Recognition of an archaeal DUF424 protein by a minibinder

The surface that the binder covered on its target, a DUF424 domain-containing protein from Archaea, consisted mainly of strands and their adjoining loops. Two strand edges offered backbone hydrogen bonds, while the side chains around them mixed hydrophobic patches with charged groups.

Target sequence: MIAVRIHAGKEDMLLAACDEDLVGKEFREGRMRLKVSREFYMGELVSEETLVERLKSVSVINLVGERAVAVAVEQGLVDPECVLIIDGIKHAQAVKL

Starting binder, 63 residues: MKKRRRVVQEPKREIDEDGEPYYAIYLVIVDDDGNEEVFPSPAYGIAPPDDPRAYFSKIKIIR

Co-folded model of the target and the binder:
Amino acid sequence: MIAVRIHAGKEDMLLAACDEDLVGKEFREGRMRLKVSREFYMGELVSEETLVERLKSVSVINLVGERAVAVAVEQGLVDPECVLIIDGIKHAQAVKL
Amino acid sequence: MKKRRRVVQEPKREIDEDGEPYYAIYLVIVDDDGNEEVFPSPAYGIAPPDDPRAYFSKIKIIR
Repeated sequence: MIAVRIHAGKEDMLLAACDEDLVGKEFREGRMRLKVSREFYMGELVSEETLVERLKSVSVINLVGERAVAVAVEQGLVDPECVLIIDGIKHAQAVKL
Repeated sequence: MKKRRRVVQEPKREIDEDGEPYYAIYLVIVDDDGNEEVFPSPAYGIAPPDDPRAYFSKIKIIR
């Protein structure tokens, strides 16, 4: 399952999603930190197929984890060269303008 | 006439719950009039003395 939360902005809708097992965790590599805050990422748990549908209706995408990032890469929404890796954990962002 | 929008990353020096300073990297969408929409990012670095731009990530822009 994938944790998903929608954040409505003034003109944009942000989808925050992460692999379920990462919710609430913090990862460190050198001086880099990656905090997977429950408040930001956890609204509901969905299948990867439902994540694909949710990605269609948002303009800002923020993803953490192997599964969440892979879904967006396959949909052409995230560039695999733009994936940040901290302590082996993938993070990616994309914006539809 | 549509306004052009762009994406920037803005570092902000913050203090965590243990009193440790860090740089939070915010994703900002800004138009030509200077109107901004700000979203947090989970990736950040421990400050100082490091240049916070070292903590920036590449962000895909889909047009």

All structures and binding effects were evaluated in silico, not measured.

At the outset, binder Pro42, Tyr44 and Ile46 paired with the target backbone from Arg31 to Lys35, and binder Lys60 and Ile62 did so from Gln93 to Leu97. Each round applied substitutions to the incumbent, the best design so far, and was judged against it. Only substitutions from an improved design were carried forward.

Round 1. Consider first R6A+D50E, which was predicted to hurt binding. Binder Ala6, like the arginine before it, only grazed the target, and Glu50 lost the aspartate's faint contact with target Arg31. The salt bridge to target Asp12 passed from binder Arg5 to Arg4, suggesting that the first strand had slipped.

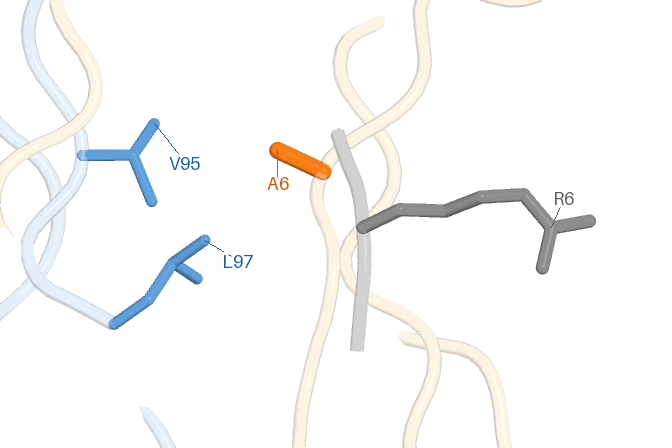
R6A beside target Val95 and Leu97, with the old side chain gray, the new one orange and target residues blue. The close-ups each come from a single predicted structure, whose polar contacts are dashed; some don't hold up in repeat predictions, and the text doesn't count them.

Round 2. Engineered into the incumbent, G45N+I59L left predicted binding about the same and was not kept. Binder Asn45 gained hydrogen bonds to target Arg33, while Leu59 stayed against target Gln93 but left Ala94. Binder Pro42 also lost its backbone bond to target Lys35, so gains and losses may have cancelled.

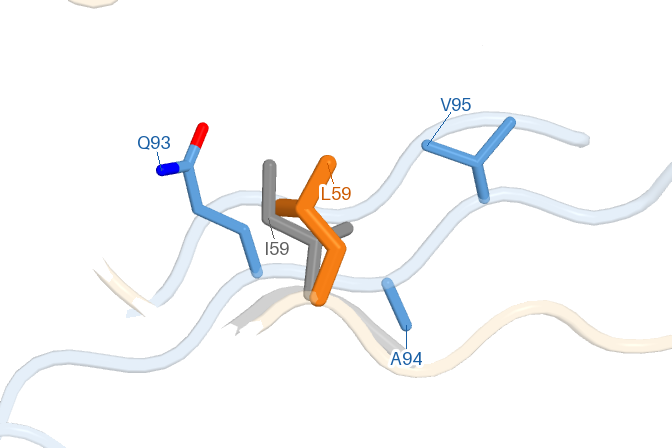
I59L with target Gln93, Ala94 and Val95.

Round 3. Given E20M, the binder was expected to bind no differently. Neither glutamate nor methionine at this second-strand position made lasting contact with the target, and the incumbent stood.

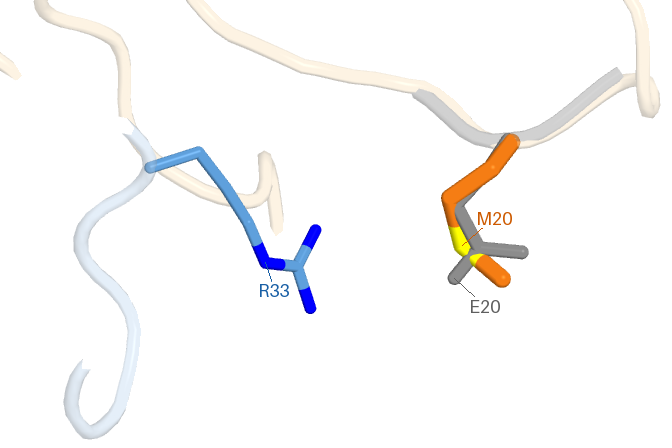
E20M with target Arg33.

Round 4. The next case, V7W, weakened modelled binding. In the binder's first strand, Val7 had rested on target Val95 and Leu97, whereas tryptophan merely brushed Leu97. The indole was probably too large to settle where a compact aliphatic group had fitted.

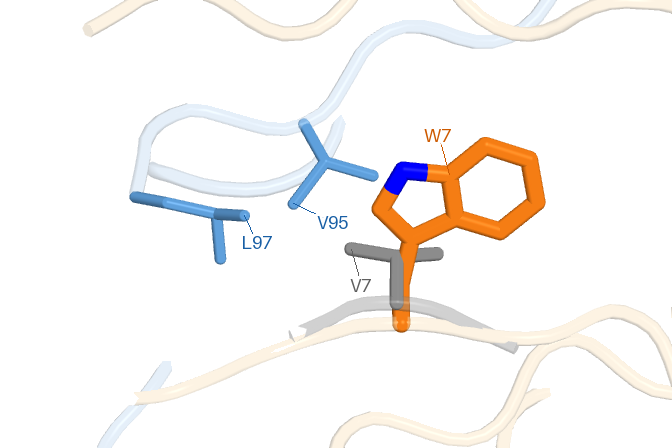
V7W with target Val95 and Leu97.

Round 5. Built into the incumbent, L27Y+E37L+I61L greatly loosened predicted binding. Binder Leu27 and Ile61 had lain against target Val95 and Leu97, respectively, and binder Glu37 had hydrogen-bonded to the target backbone from Lys10 to Asp12. A leucine side chain cannot make such bonds, but the variant could not be placed reliably, and the three effects could not be separated.

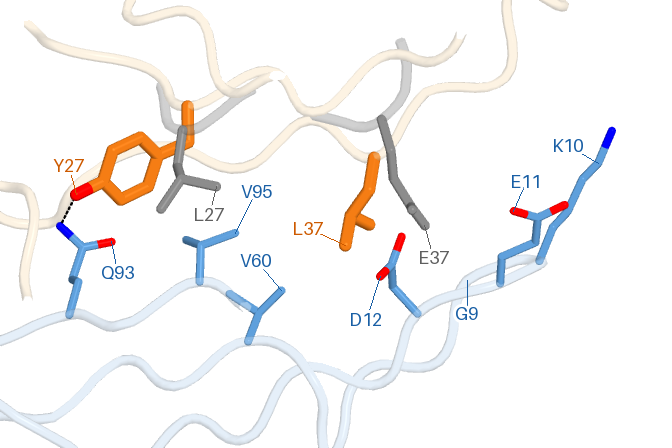
E37L and L27Y with target Gly9 to Asp12, Val60, Gln93 and Val95.

Round 6. With P48N, the binder was expected to bind better, and this design became the incumbent. Binder Pro48, in a loop, had only skimmed target Arg31; Asn48 hydrogen-bonded to it through the backbone. Removing the proline ring plausibly freed the loop to make this bond. Elsewhere, binder Asp16 and Asp18 gained salt bridges to target Arg28, although binder Pro42 lost its backbone bond to target Lys35.

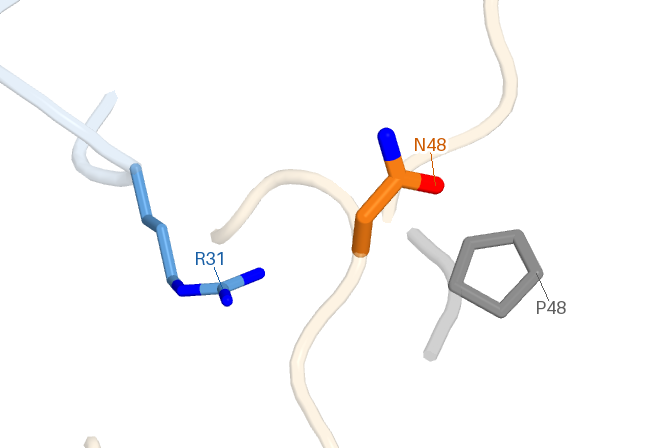
P48N with target Arg31.

Round 7. Next came S41K+I61R, which was computed to impair binding. Binder position 41 remained at the fringe of target Phe40. Binder Arg61 lost the isoleucine's close fit against target Leu97, and neighbouring Lys60 lost hydrogen bonds to target Gly76 and Gln93. A charge at this hydrophobic spot may have unsettled the binder's last strand, though neither substitution was tested alone.

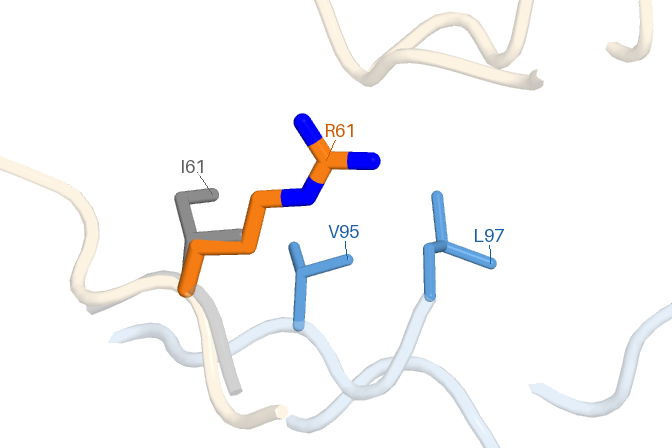
I61R with target Val95 and Leu97.

Round 8. Introduced together, Y44R+I46P greatly tightened predicted binding, and both were carried forward. In the incumbent, binder Tyr44 had come to lie on target Met32, Leu84 and Ile86. Arg44 instead ran along target Arg33 and Lys35, paired with the Arg33 backbone and formed a salt bridge with target Glu26. That bridge may have outweighed repulsion from Arg33. Binder residue 46 also moved, from target Met32 to Arg31, so the gain belonged to the pair.

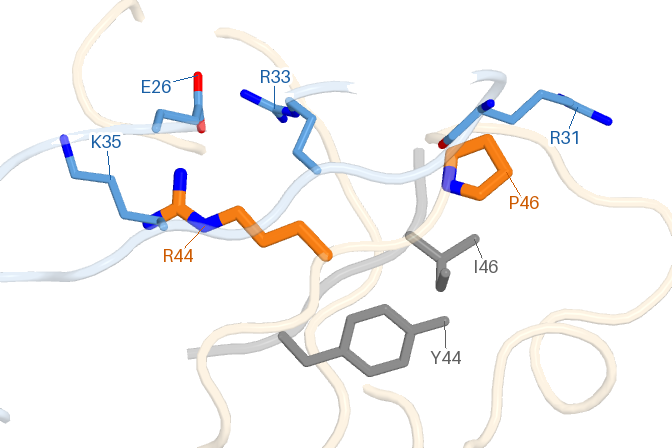
Y44R+I46P with target Glu26, Arg31, Arg33 and Lys35, the old binder laid onto the new pose.

Round 9. Given S57G, the binder was expected to hold the target about as well as before, and the incumbent stayed. Glycine gave up the contact between the binder's loop serine and target Leu84, which apparently contributed little.

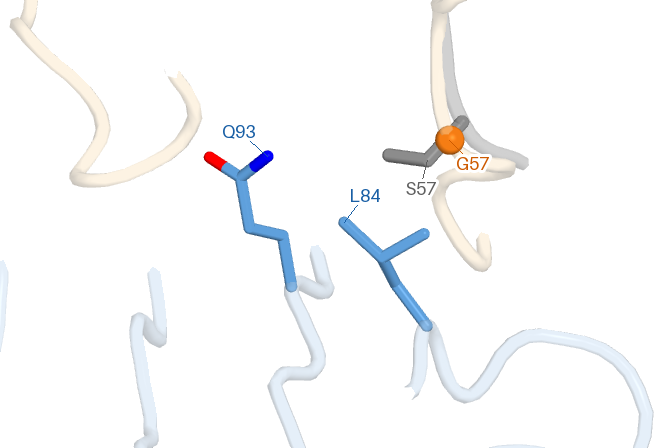
S57G with target Leu84 and Gln93.

Round 10. The pair I25S+Y55H was predicted to hurt binding severely. Binder Tyr55 had hydrogen-bonded to target Arg31 and leaned on Met32, which binder Ile25 also grazed. Neither replacement kept a steady contact, and the bridge from binder Arg44 to target Glu26 disappeared. The larger side chains may have braced this side of the interface.

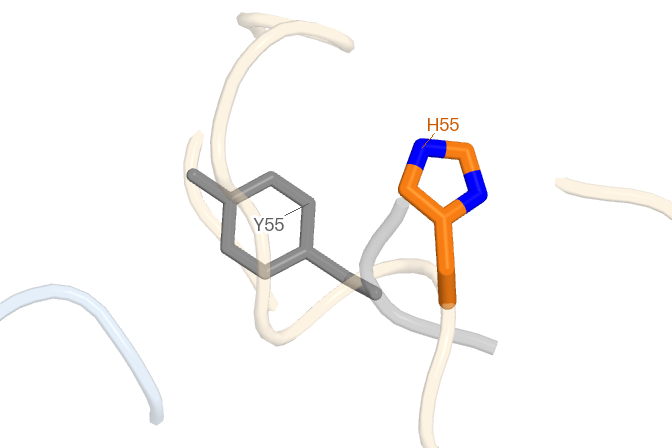
Y55H, the old binder laid onto the new pose, with no target residue near enough to draw.

Round 11. Engineered into the incumbent, P42I+I59Y sharply loosened modelled binding. Binder Ile42 reproduced the proline's contacts with target Leu34, Lys35, Tyr41 and His91, while Tyr59 kept target Gln93 but lost Ala94. The larger cost may have been indirect, since binder Arg44 and Asn48 lost their bonds to target Glu26 and Arg31, respectively.

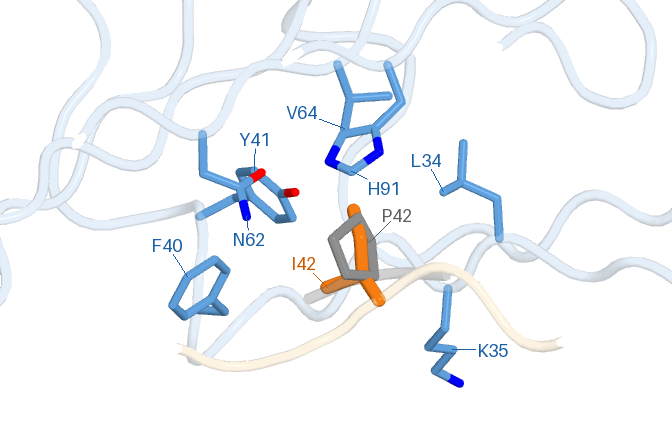
P42I with target Leu34, Lys35, Phe40, Tyr41 and His91.

Round 12. With S41I, the binder was expected to bind far worse. Its loop serine had lightly touched target Asn62, His91 and Gln93, whereas isoleucine pressed against Gln93. A bulky side chain may be ill suited to this polar site, but the contacts alone did not explain so large a loss.

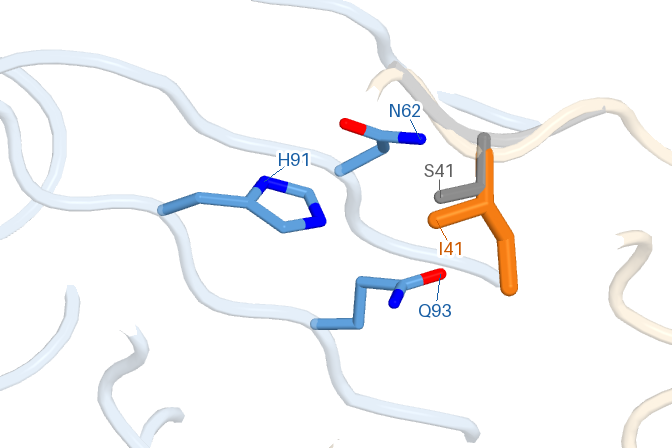
S41I with target Asn62, His91 and Gln93.

Round 13. The combination A43L+P46N+P49T was predicted to help binding and gave a new incumbent. In the binder's fourth strand, Ala43 had scarcely reached the target, while Leu43 settled against target Met32, Leu84 and His91, a largely nonpolar patch suited to a longer aliphatic chain. Binder Asn46, which has the amide hydrogen that proline lacks, formed a backbone bond with target Arg31. Binder position 49 remained peripheral. Either new interaction could have contributed.

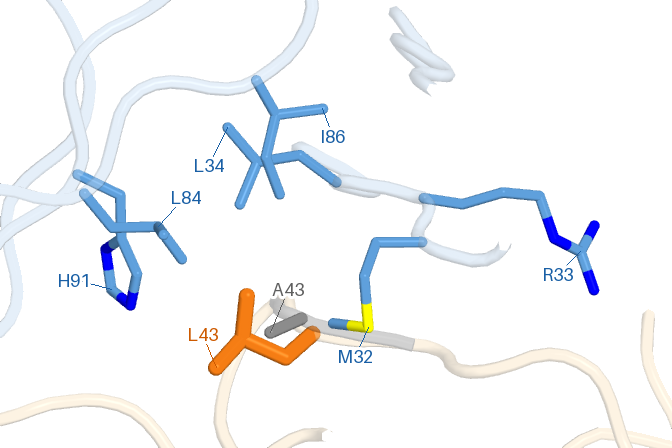
A43L with target Met32, Arg33, Leu34, Leu84, Ile86 and His91.

Round 14. Placed in the incumbent, R5Y+R6H greatly weakened computed binding. Binder Tyr5 stayed on target Leu97 and hydrogen-bonded to the Lys96 backbone, but could not replace the arginine's salt bridge to target Asp12. Binder His6 made no lasting contact, and Val7 came away from target Leu97. The lost charge pair was a plausible cause.

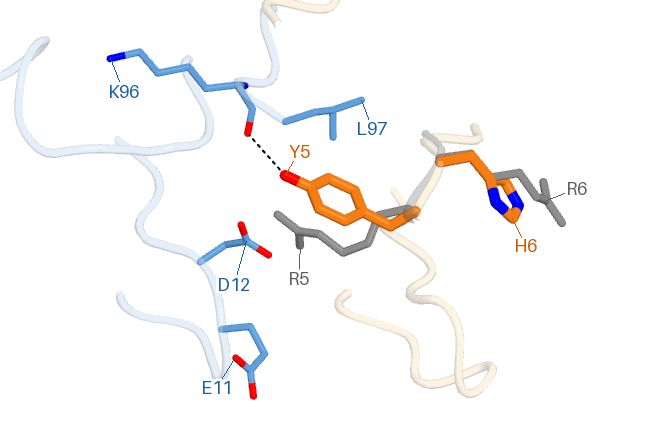
R5Y+R6H with target Glu11, Asp12, Lys96 and Leu97.

Round 15. Given I29H, the binder was expected to bind much more weakly. Ile29, in its second strand, had made only glancing contact with target Asp12, Val60, Val95 and Leu97, yet the variant had no dependable binding geometry. A polar ring may have disturbed the hydrophobic packing that supported the interface.

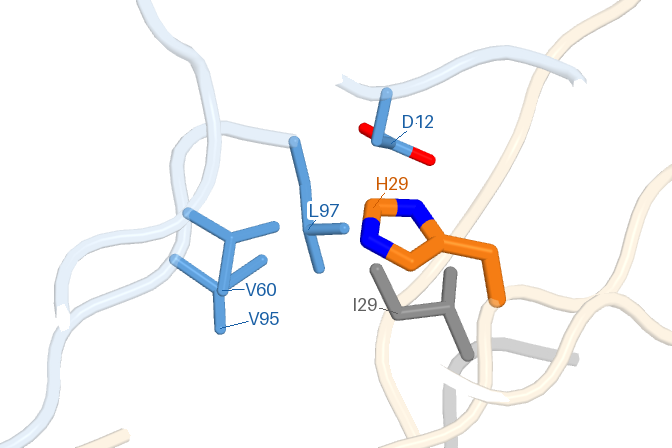
I29H laid onto the earlier design's pose, with target Asp12, Val60, Val95 and Leu97.

Round 16. The charge reversal E37K was predicted to hurt binding. Lysine might have seemed a natural partner for nearby target Asp12, but it found no steady contact. Binder Glu37 had hydrogen-bonded to the backbone of target Lys10, Glu11 and Asp12, and these bonds were apparently worth more than relief from like-charge repulsion.

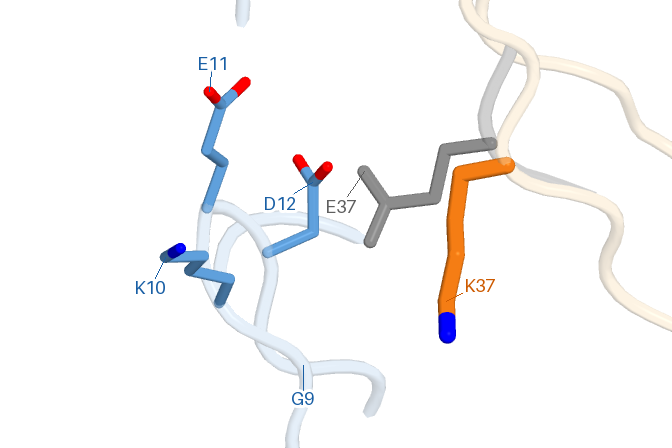
E37K with target Gly9, Lys10, Glu11 and Asp12.

Round 17. Built into the incumbent, P40I+I59N greatly loosened predicted binding. Binder Ile40 lay on target Phe40 as proline had, but Asn59 only brushed target Cys82 and Gln93. Its neighbours Lys58 and Lys60 lost contact with target Cys82 and Val78, respectively, and binder Arg44 lost its salt bridge. Reduced packing at 59 or reduced loop rigidity at 40 could have been responsible.

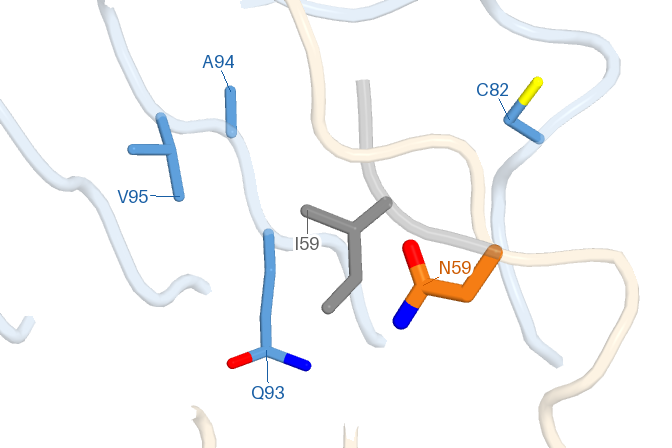
I59N with target Cys82, Gln93, Ala94 and Val95.

Round 18. With R5K+R6M+K58D, the binder was expected to bind far worse. Its Lys5 lost the arginine's hold on target Asp12 and Leu97, and the pose shifted. Binder Met6 met target Ala94 and Val95, while residue 58 left target Cys82 for Met32 and a salt bridge with Arg31. These gains apparently could not offset the losses, which included the hydrophobic contacts of binder Val7.

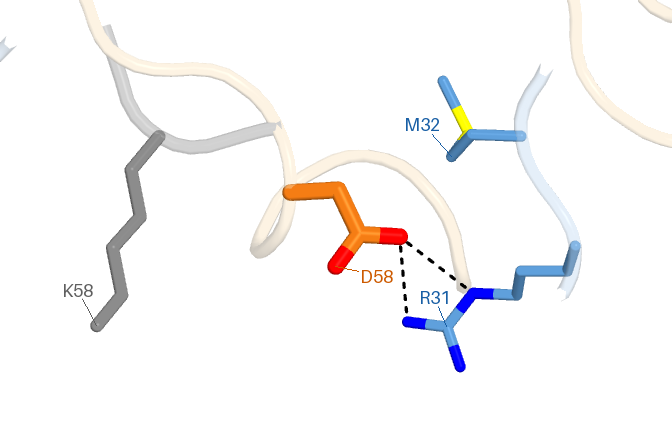
K58D with target Arg31 and Met32, the old binder laid onto the new pose.

Round 19. The substitution N48F left predicted binding essentially unchanged and was not kept. Binder Phe48 made the same backbone hydrogen bond to target Arg31 as asparagine, suggesting that the gain in round 6 came from removing proline.

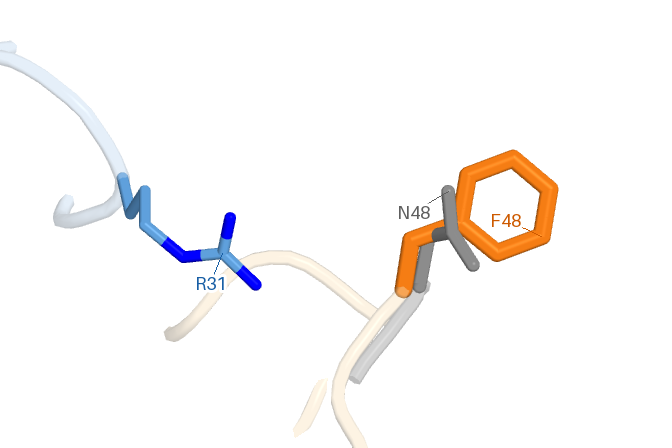
N48F with target Arg31.

The best design was that of round 13, which carried A43L+Y44R+I46N+P48N+P49T relative to the start. It was predicted to bind far better than the starting binder, and its interface was modelled with confidence.

Final sequence: MKKRRRVVQEPKREIDEDGEPYYAIYLVIVDDDGNEEVFPSPLRGNANTDDPRAYFSKIKIIR

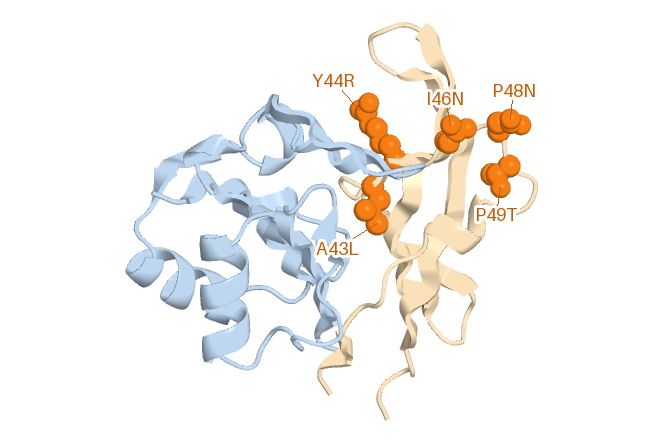
The final complex, with the target pale blue, the binder pale orange and side chains that differ from the start as orange spheres.

The predictions favored a binder that paired with both target strand edges. Along target Arg31 to Lys35, they favored binder Leu43 on the nonpolar patch, Arg44 within reach of target Glu26, and backbone bonds to target Arg31 from binder positions 46 and 48. Only position 48 was tested alone, and there asparagine and phenylalanine served about equally. Along target Gln93 to Leu97, the best design retained backbone pairing through binder Lys60 and Ile62, supported by aliphatic side chains at 7, 27, 29, 59 and 61. At the target loop bearing Asp12, the predictions favored a hydrogen-bond acceptor, glutamate, at binder position 37. Combined substitutions also suggested keeping binder Arg5 for its salt bridge and Tyr55 for its contacts with target Arg31 and Met32.

The clearest things to avoid in the binder were tryptophan at 7, histidine at 29, lysine at 37 and isoleucine in place of the small, polar Ser41. Each lowered predicted binding on its own, even where the original residue had hardly met the target.